Student: Which surface does the binder cover? The target is a DNA-binding MarR family transcriptional regulator from Microbacteriaceae, and the design is a 67-residue minibinder.

Target sequence: MDWSDDDVDSVIDAWSEILPDLDLTPLDVMSRLRRVARDLQGIRERAFASAGLRAWEFDILSNLRRAPDGESMTPSQLSAATSTATGTSTYRVDRLVARGMVARTDHPADLRSRLVTLLPEGRSAVDAAMRELIGAEAELIRDLSRGQVATVVEALRTIATVSARPAPPRPNGRRTR

Starting binder: SGSQEEKEELLDLVARAILKLRAEGPENAAIVQKLDEAYDIFNEHWEQVRGSPYVEEIRQLARRTLQ

Here is the predicted structure of the unmutated complex.
């Protein structure tokens, strides 16, 4: 037993005694969001593993699976899509080539262009992994009503929009009380 | 966070070392296997292994390889 709802409740209870006039609603919301995100990481990794994939393998294969032009991407597109450094991306693609899940292909009209292309074995693996993932994620939301799901999605969209903004400038001048 | 940045930098360092060793030929297979195993451990279990002597051992091995 590691992190649980009791841990968040205990933190909120403790801070409500330390700073009793503080509105802890933001802490209550964000602490639970962090816990769910942490738990989801493990759940995703186990779902991918049951389909024979590491999480980073799924990340590459799913990007290729969604690619509109022949399930192919340039190395630069893959590096950007997976937010990985070039060395990491090259190493990871080489491992997927060795697994027979992707291929590197030369562009006939541009010999300097190399595409990473999804192969049938890779397509089967990522589709299986996606089915495992959806099964696991469906369990997490099983007891939510349709209305609760819609509300959560909209709340998360709102939070994500605010979190993507640059930090607001600090107020000019000192604030004293 | 600083922990995630450290992880990503280390993964890239190890990956580059592996690529260099493979380009040099098969005589480095034992070192490559060690780095391959470390890559997976760091990628999958970072929070459990960060700060351990193992991480520093691998970091130094990768750095020496890339010199």

Tutor: It covers a helical stretch of the target bearing Gly87, Thr88, Thr90, Tyr91, Arg92 and Arg95, along with the loop residues Arg54 and Ala85. The binder meets this patch with its first two helices. Every structure and every effect on binding discussed here is computed rather than measured.

Student: Is the binder substitution L11F expected to enhance or reduce affinity?

Tutor: It is expected to reduce it. Leu11, in binder helix 1, only grazes the target's Thr88 and Arg92, and phenylalanine does no more. Next door, the binder's Asp12 loses its hydrogen bond to the Thr88 backbone, so the bulkier ring may disturb a useful contact while adding none. Leucine stays.

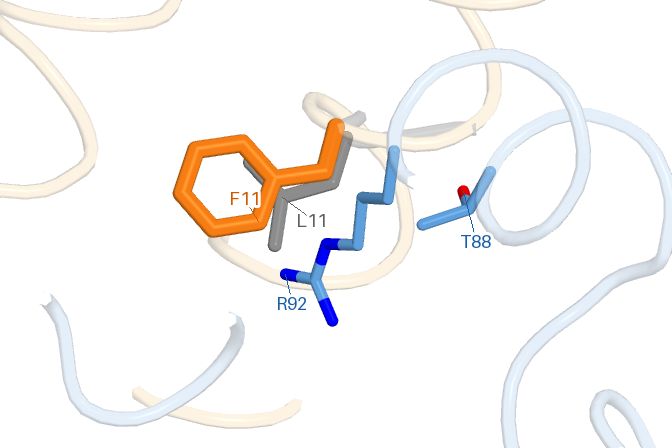
L11F, with the old side chain in gray, the new one in orange, and target residues Thr88 and Arg92 in blue. Dashes in these pictures mark polar contacts in a single prediction; the text goes by what most predictions agree on, which may be fewer bonds.

Student: Could D40E cost the binder some of its grip?

Tutor: Yes, the predicted grip loosens sharply. Asp40, in binder helix 2, forms salt bridges with the target's Arg54 and Arg95, whereas the mutant cannot be placed reliably on the target. Glutamate keeps the charge but adds a methylene group, which suggests that the extra length suits this site poorly.

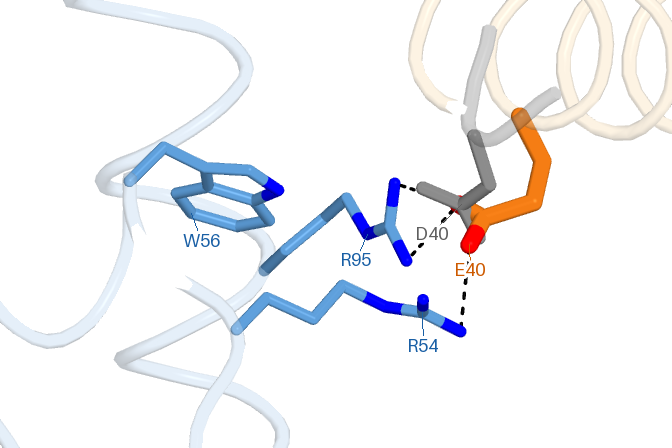
D40E beside the target's Arg54, Trp56 and Arg95.

Student: What are A15P, I18E and N43D together likely to do to binding?

Tutor: They are predicted to diminish it greatly. In the starting binder, Ala15 and Ile18 of helix 1 rest against the target's Tyr91, and Asn43 of helix 2 hydrogen-bonds to its Arg92. The mutant has no dependable bound arrangement. Proline could distort the helix, and glutamate puts a charge at a nonpolar contact, but this mutant cannot assign blame.

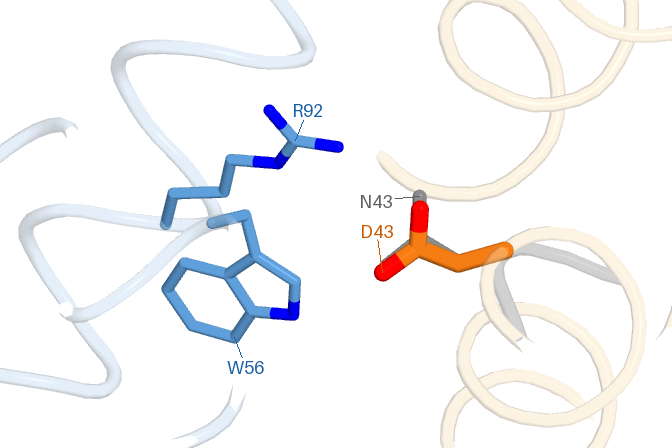
N43D near the target's Trp56 and Arg92, with the mutant laid onto the earlier design's pose.

Student: Where does A15L stand relative to the best design so far?

Tutor: Far behind in predicted binding, so the starting design remains the reference. The binder's Ala15 fits its methyl group against the target's Tyr91, and with leucine no convincing complex emerges. The space beside that ring is probably too tight for a larger side chain, even a hydrophobic one.

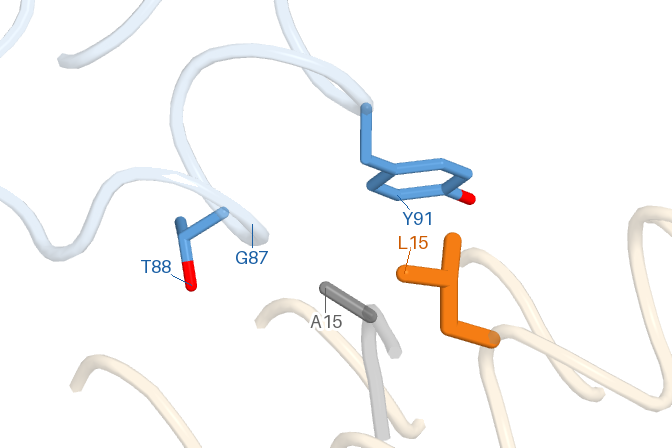
A15L with the target's Gly87, Thr88 and Tyr91.

Student: Is R22Q an upgrade?

Tutor: No, a predicted downgrade. Arg22, in binder helix 1, brushes the target's Tyr91, while glutamine makes no lasting contact. Losing so faint a touch does not readily explain the result.

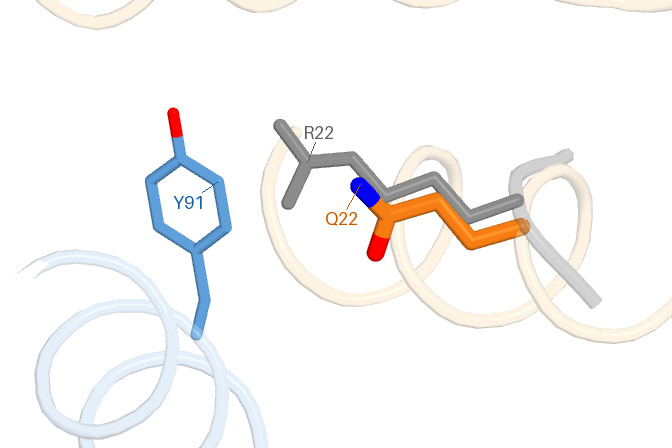
R22Q and the target's Tyr91.

Student: Is N43D alone expected to raise or lower affinity?

Tutor: It is expected to raise it, and this mutant becomes the best design so far. The hydrogen bond from the binder's Asn43 to the target's Arg92 becomes a salt bridge. Aspartate is nearly the same size as asparagine, so it plausibly adds charge attraction without demanding more room. This also points suspicion toward A15P or I18E in the earlier triple mutant.

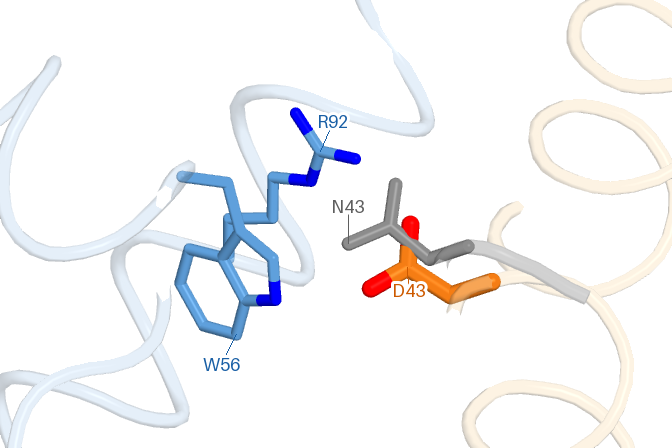
N43D beside the target's Trp56 and Arg92.

Student: Could adding A15L, R16K and D40E weaken the binder's hold?

Tutor: Yes, the modelled hold weakens drastically. Beforehand, the binder's Ala15 lies against target Tyr91, its Arg16 in helix 1 skims Gly87, and its Asp40 pairs with Arg54 and Arg95. Afterward there is no trustworthy placement. A15L and D40E each did great harm alone, so they probably suffice to explain this, and the effect of R16K remains unknown.

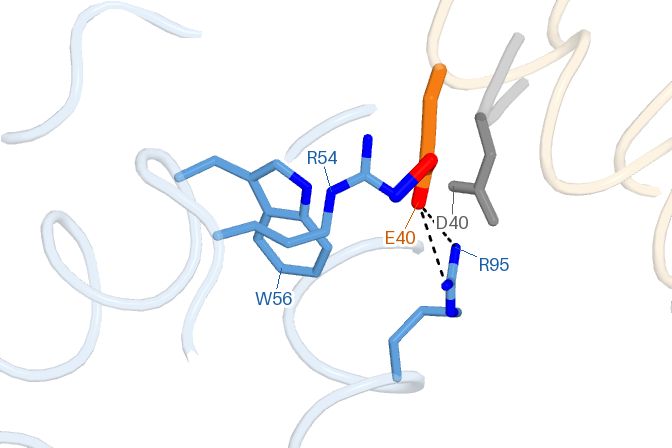
D40E from the triple mutant, with the target's Arg54, Trp56 and Arg95.

Student: What's the likely effect of D12T, L19D and D40Q?

Tutor: A large fall in predicted binding. The binder's Asp12 touches the target's Ala85 and hydrogen-bonds with Thr88 and the Gly87 backbone. Its Leu19, also in helix 1, covers target Gly87 and Thr90, while its Asp40 bridges Arg54 and Arg95. With all three replaced, the binder finds no clear position. Removing two acids and charging a nonpolar contact could each matter, but their effects cannot be separated here.

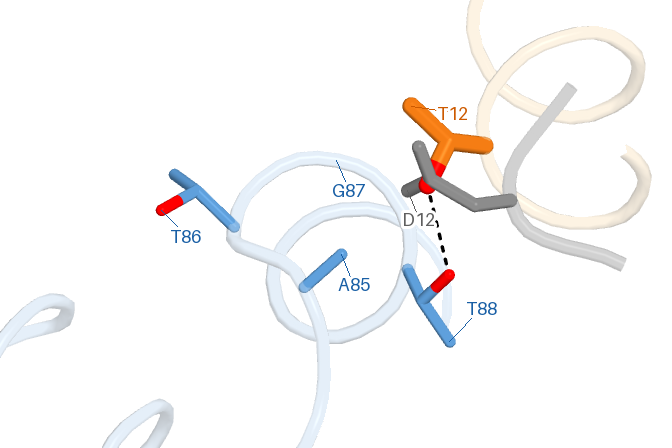
D12T with the target's Ala85, Thr86, Gly87 and Thr88.

Student: Where does a mutant with I41L, D43N and E44D stand against the best design so far?

Tutor: Ahead in predicted binding, and all three helix 2 substitutions are carried forward. Binder position 41 has no stable target contact with either side chain. Returning to Asn43 gives up the salt bridge to the target's Arg92, leaving only glancing contacts with Arg54, Trp56 and Arg92. The binder's Asp44 keeps the salt bridge that Glu44 made with Arg54. The shorter acid might hold that arginine more neatly, but the contacts do not explain the gain, and no single substitution can take the credit.

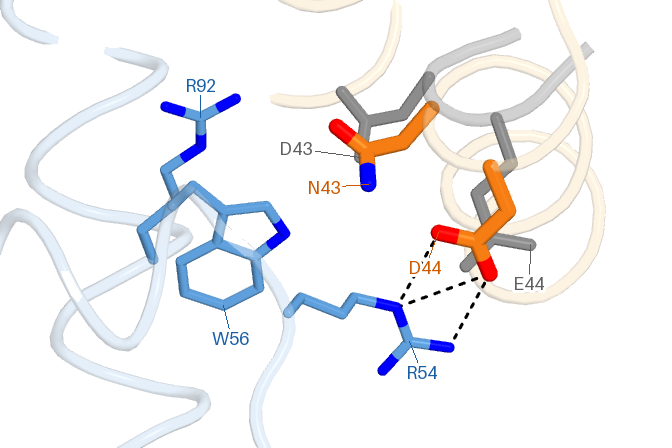
D43N and E44D with the target's Arg54, Trp56 and Arg92.

Student: Is D12E an upgrade on that?

Tutor: Yes, a predicted upgrade, and it is kept. Like aspartate, the binder's Glu12 sits against the target's Ala85 and hydrogen-bonds to both the side chain and backbone of Thr88. It also gains packing and a backbone hydrogen bond at Gly87, although the binder's Leu19 loses a contact it had with Tyr91. Gly87 and Thr88 lie near the start of a target helix, where exposed backbone NH groups often welcome a carboxylate. The longer acid may reach them more easily.

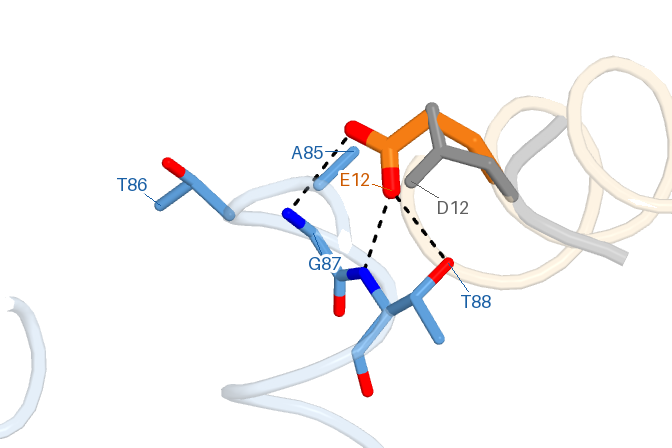
D12E beside the target's Ala85, Thr86, Gly87 and Thr88.

Student: Is L11G expected to enhance or reduce affinity?

Tutor: It is expected to do neither, so Leu11 stays. The binder's leucine lightly touches target Thr88 and Arg92, and glycine retains only the faint Thr88 contact. Taken with L11F, this suggests that the side chain contributes little, though extra bulk can interfere.

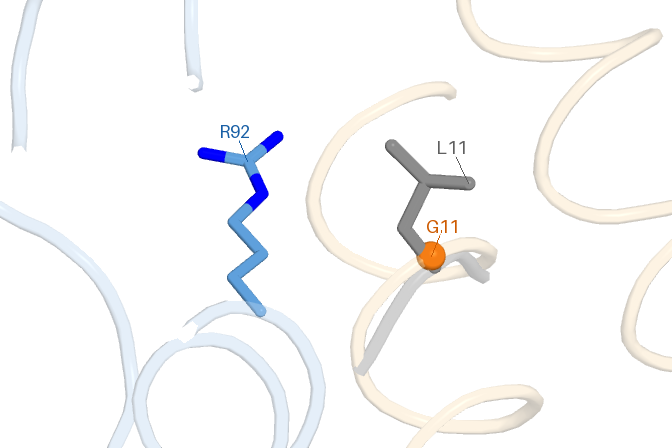
L11G and the target's Arg92.

Student: Could E12R cost the binder some grip?

Tutor: Yes, a great deal of its predicted grip. The binder's Glu12 nestles against target Ala85 and Gly87 and hydrogen-bonds to Gly87 and Thr88, but the arginine mutant yields no credible complex. Arginine's side chain cannot accept hydrogen bonds as a carboxylate does, and its bulk and positive charge probably suit the start of a helix poorly.

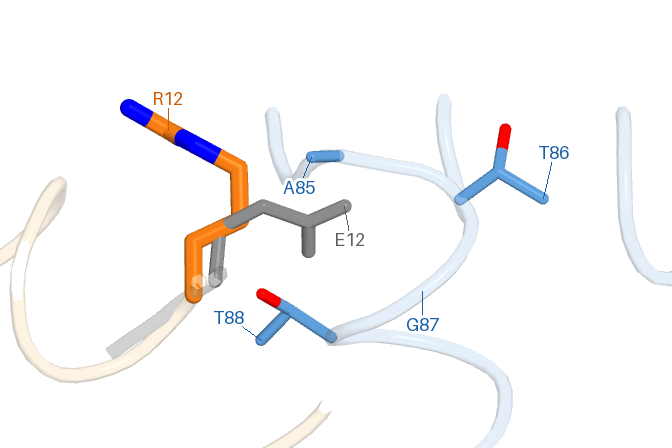
E12R with the target's Ala85, Thr86, Gly87 and Thr88.

Student: What's E47I likely to do to binding?

Tutor: Likely nothing, by the predictions, and it is not kept. Neither glutamate nor isoleucine at this position in binder helix 2 engages the target consistently, so the added hydrophobic surface apparently finds no partner.

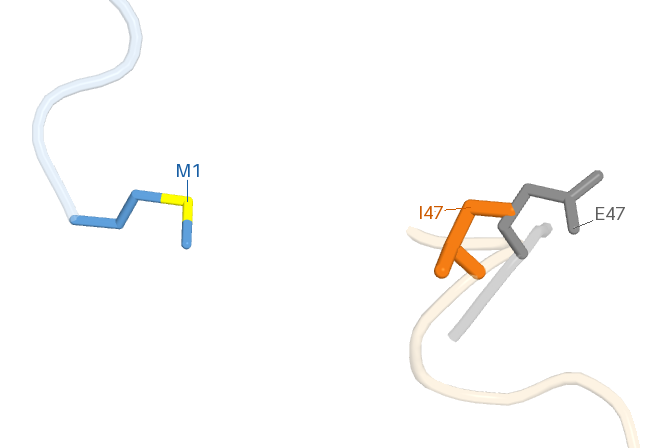
E47I, shown with the target's Met1.

Student: Where does D40N stand relative to the best design so far?

Tutor: About level in predicted binding, so Asp40 is retained. The binder trades salt bridges with target Arg54 and Arg95 for a hydrogen bond to Arg95. Asparagine preserves size and drops the charge, whereas the damaging glutamate preserved charge and added length. Size therefore seems to matter more here, although the two substitutions were made in different backgrounds.

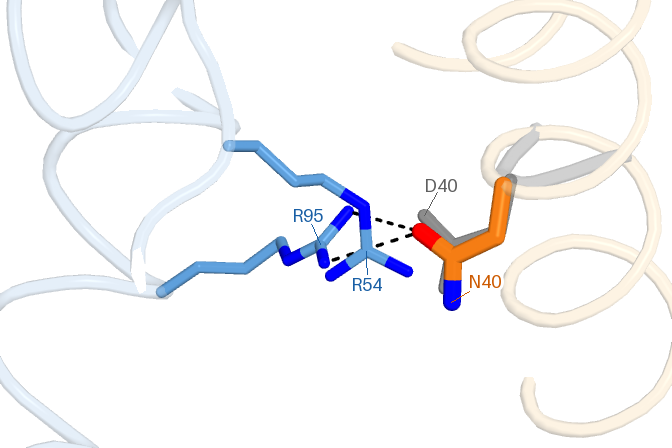
D40N beside the target's Arg54 and Arg95.

Student: Is E47K an upgrade?

Tutor: No, more of a sidegrade in the predictions, and Glu47 stays. Lysine, like the binder's glutamate, forms no persistent target contact, which is presumably why even reversing the charge makes little difference.

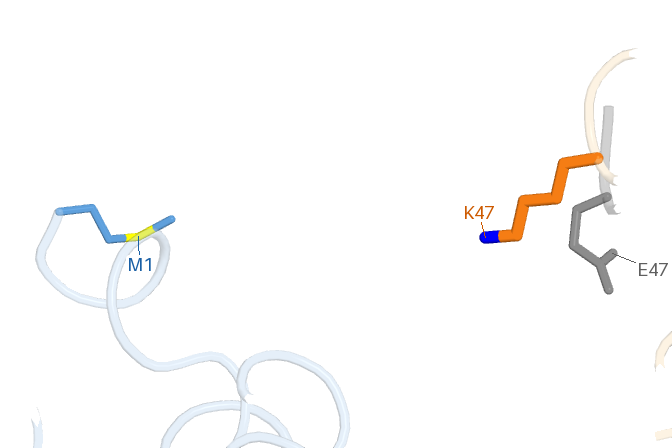
E47K, shown with the target's Met1.

Student: Which design comes out best overall?

Tutor: The one carrying D12E, I41L and E44D, with position 43 back at its original asparagine. It is predicted to bind far better than the starting design, and its interface is modelled with confidence.

Final binder: SGSQEEKEELLELVARAILKLRAEGPENAAIVQKLDEAYDLFNDHWEQVRGSPYVEEIRQLARRTLQ

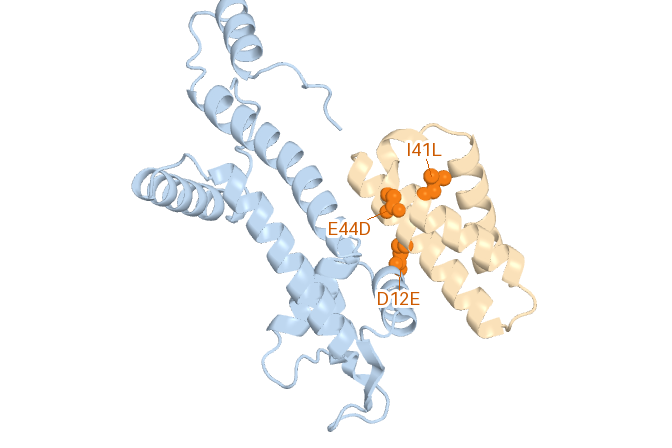
The whole final complex, with the target in pale blue, the binder in pale orange, and the side chains changed by D12E, I41L and E44D as orange spheres.

Student: So what does this target want from a binder?

Tutor: The predictions favor a snug fit around the target's Tyr91, flanked by acids. The binder's Ala15, Ile18 and Tyr39 lie against that ring, and its Asp36 hydrogen-bonds to the same tyrosine. Tyr39 also hydrogen-bonds to target Arg92, while the binder's Leu19 covers Gly87 and Thr90. Of these binder positions, only 15 was changed alone, and it appears to need a small side chain.

At binder position 12, they favor an acid, preferably glutamate, reaching the target's Gly87 and Thr88. Position 40 suits a short polar residue, aspartate or asparagine, facing target Arg95, and an acid at 44 pairs with Arg54. Aspartate at 43 can help, but the best design does without it, and position 47 tolerates very different side chains.

They disfavor arginine at binder position 12, added bulk at 11 or 15, glutamine in place of Arg22, and a longer side chain at 40. Proline at 15 and acids at 18 or 19 also look risky, though that evidence comes only from combined substitutions.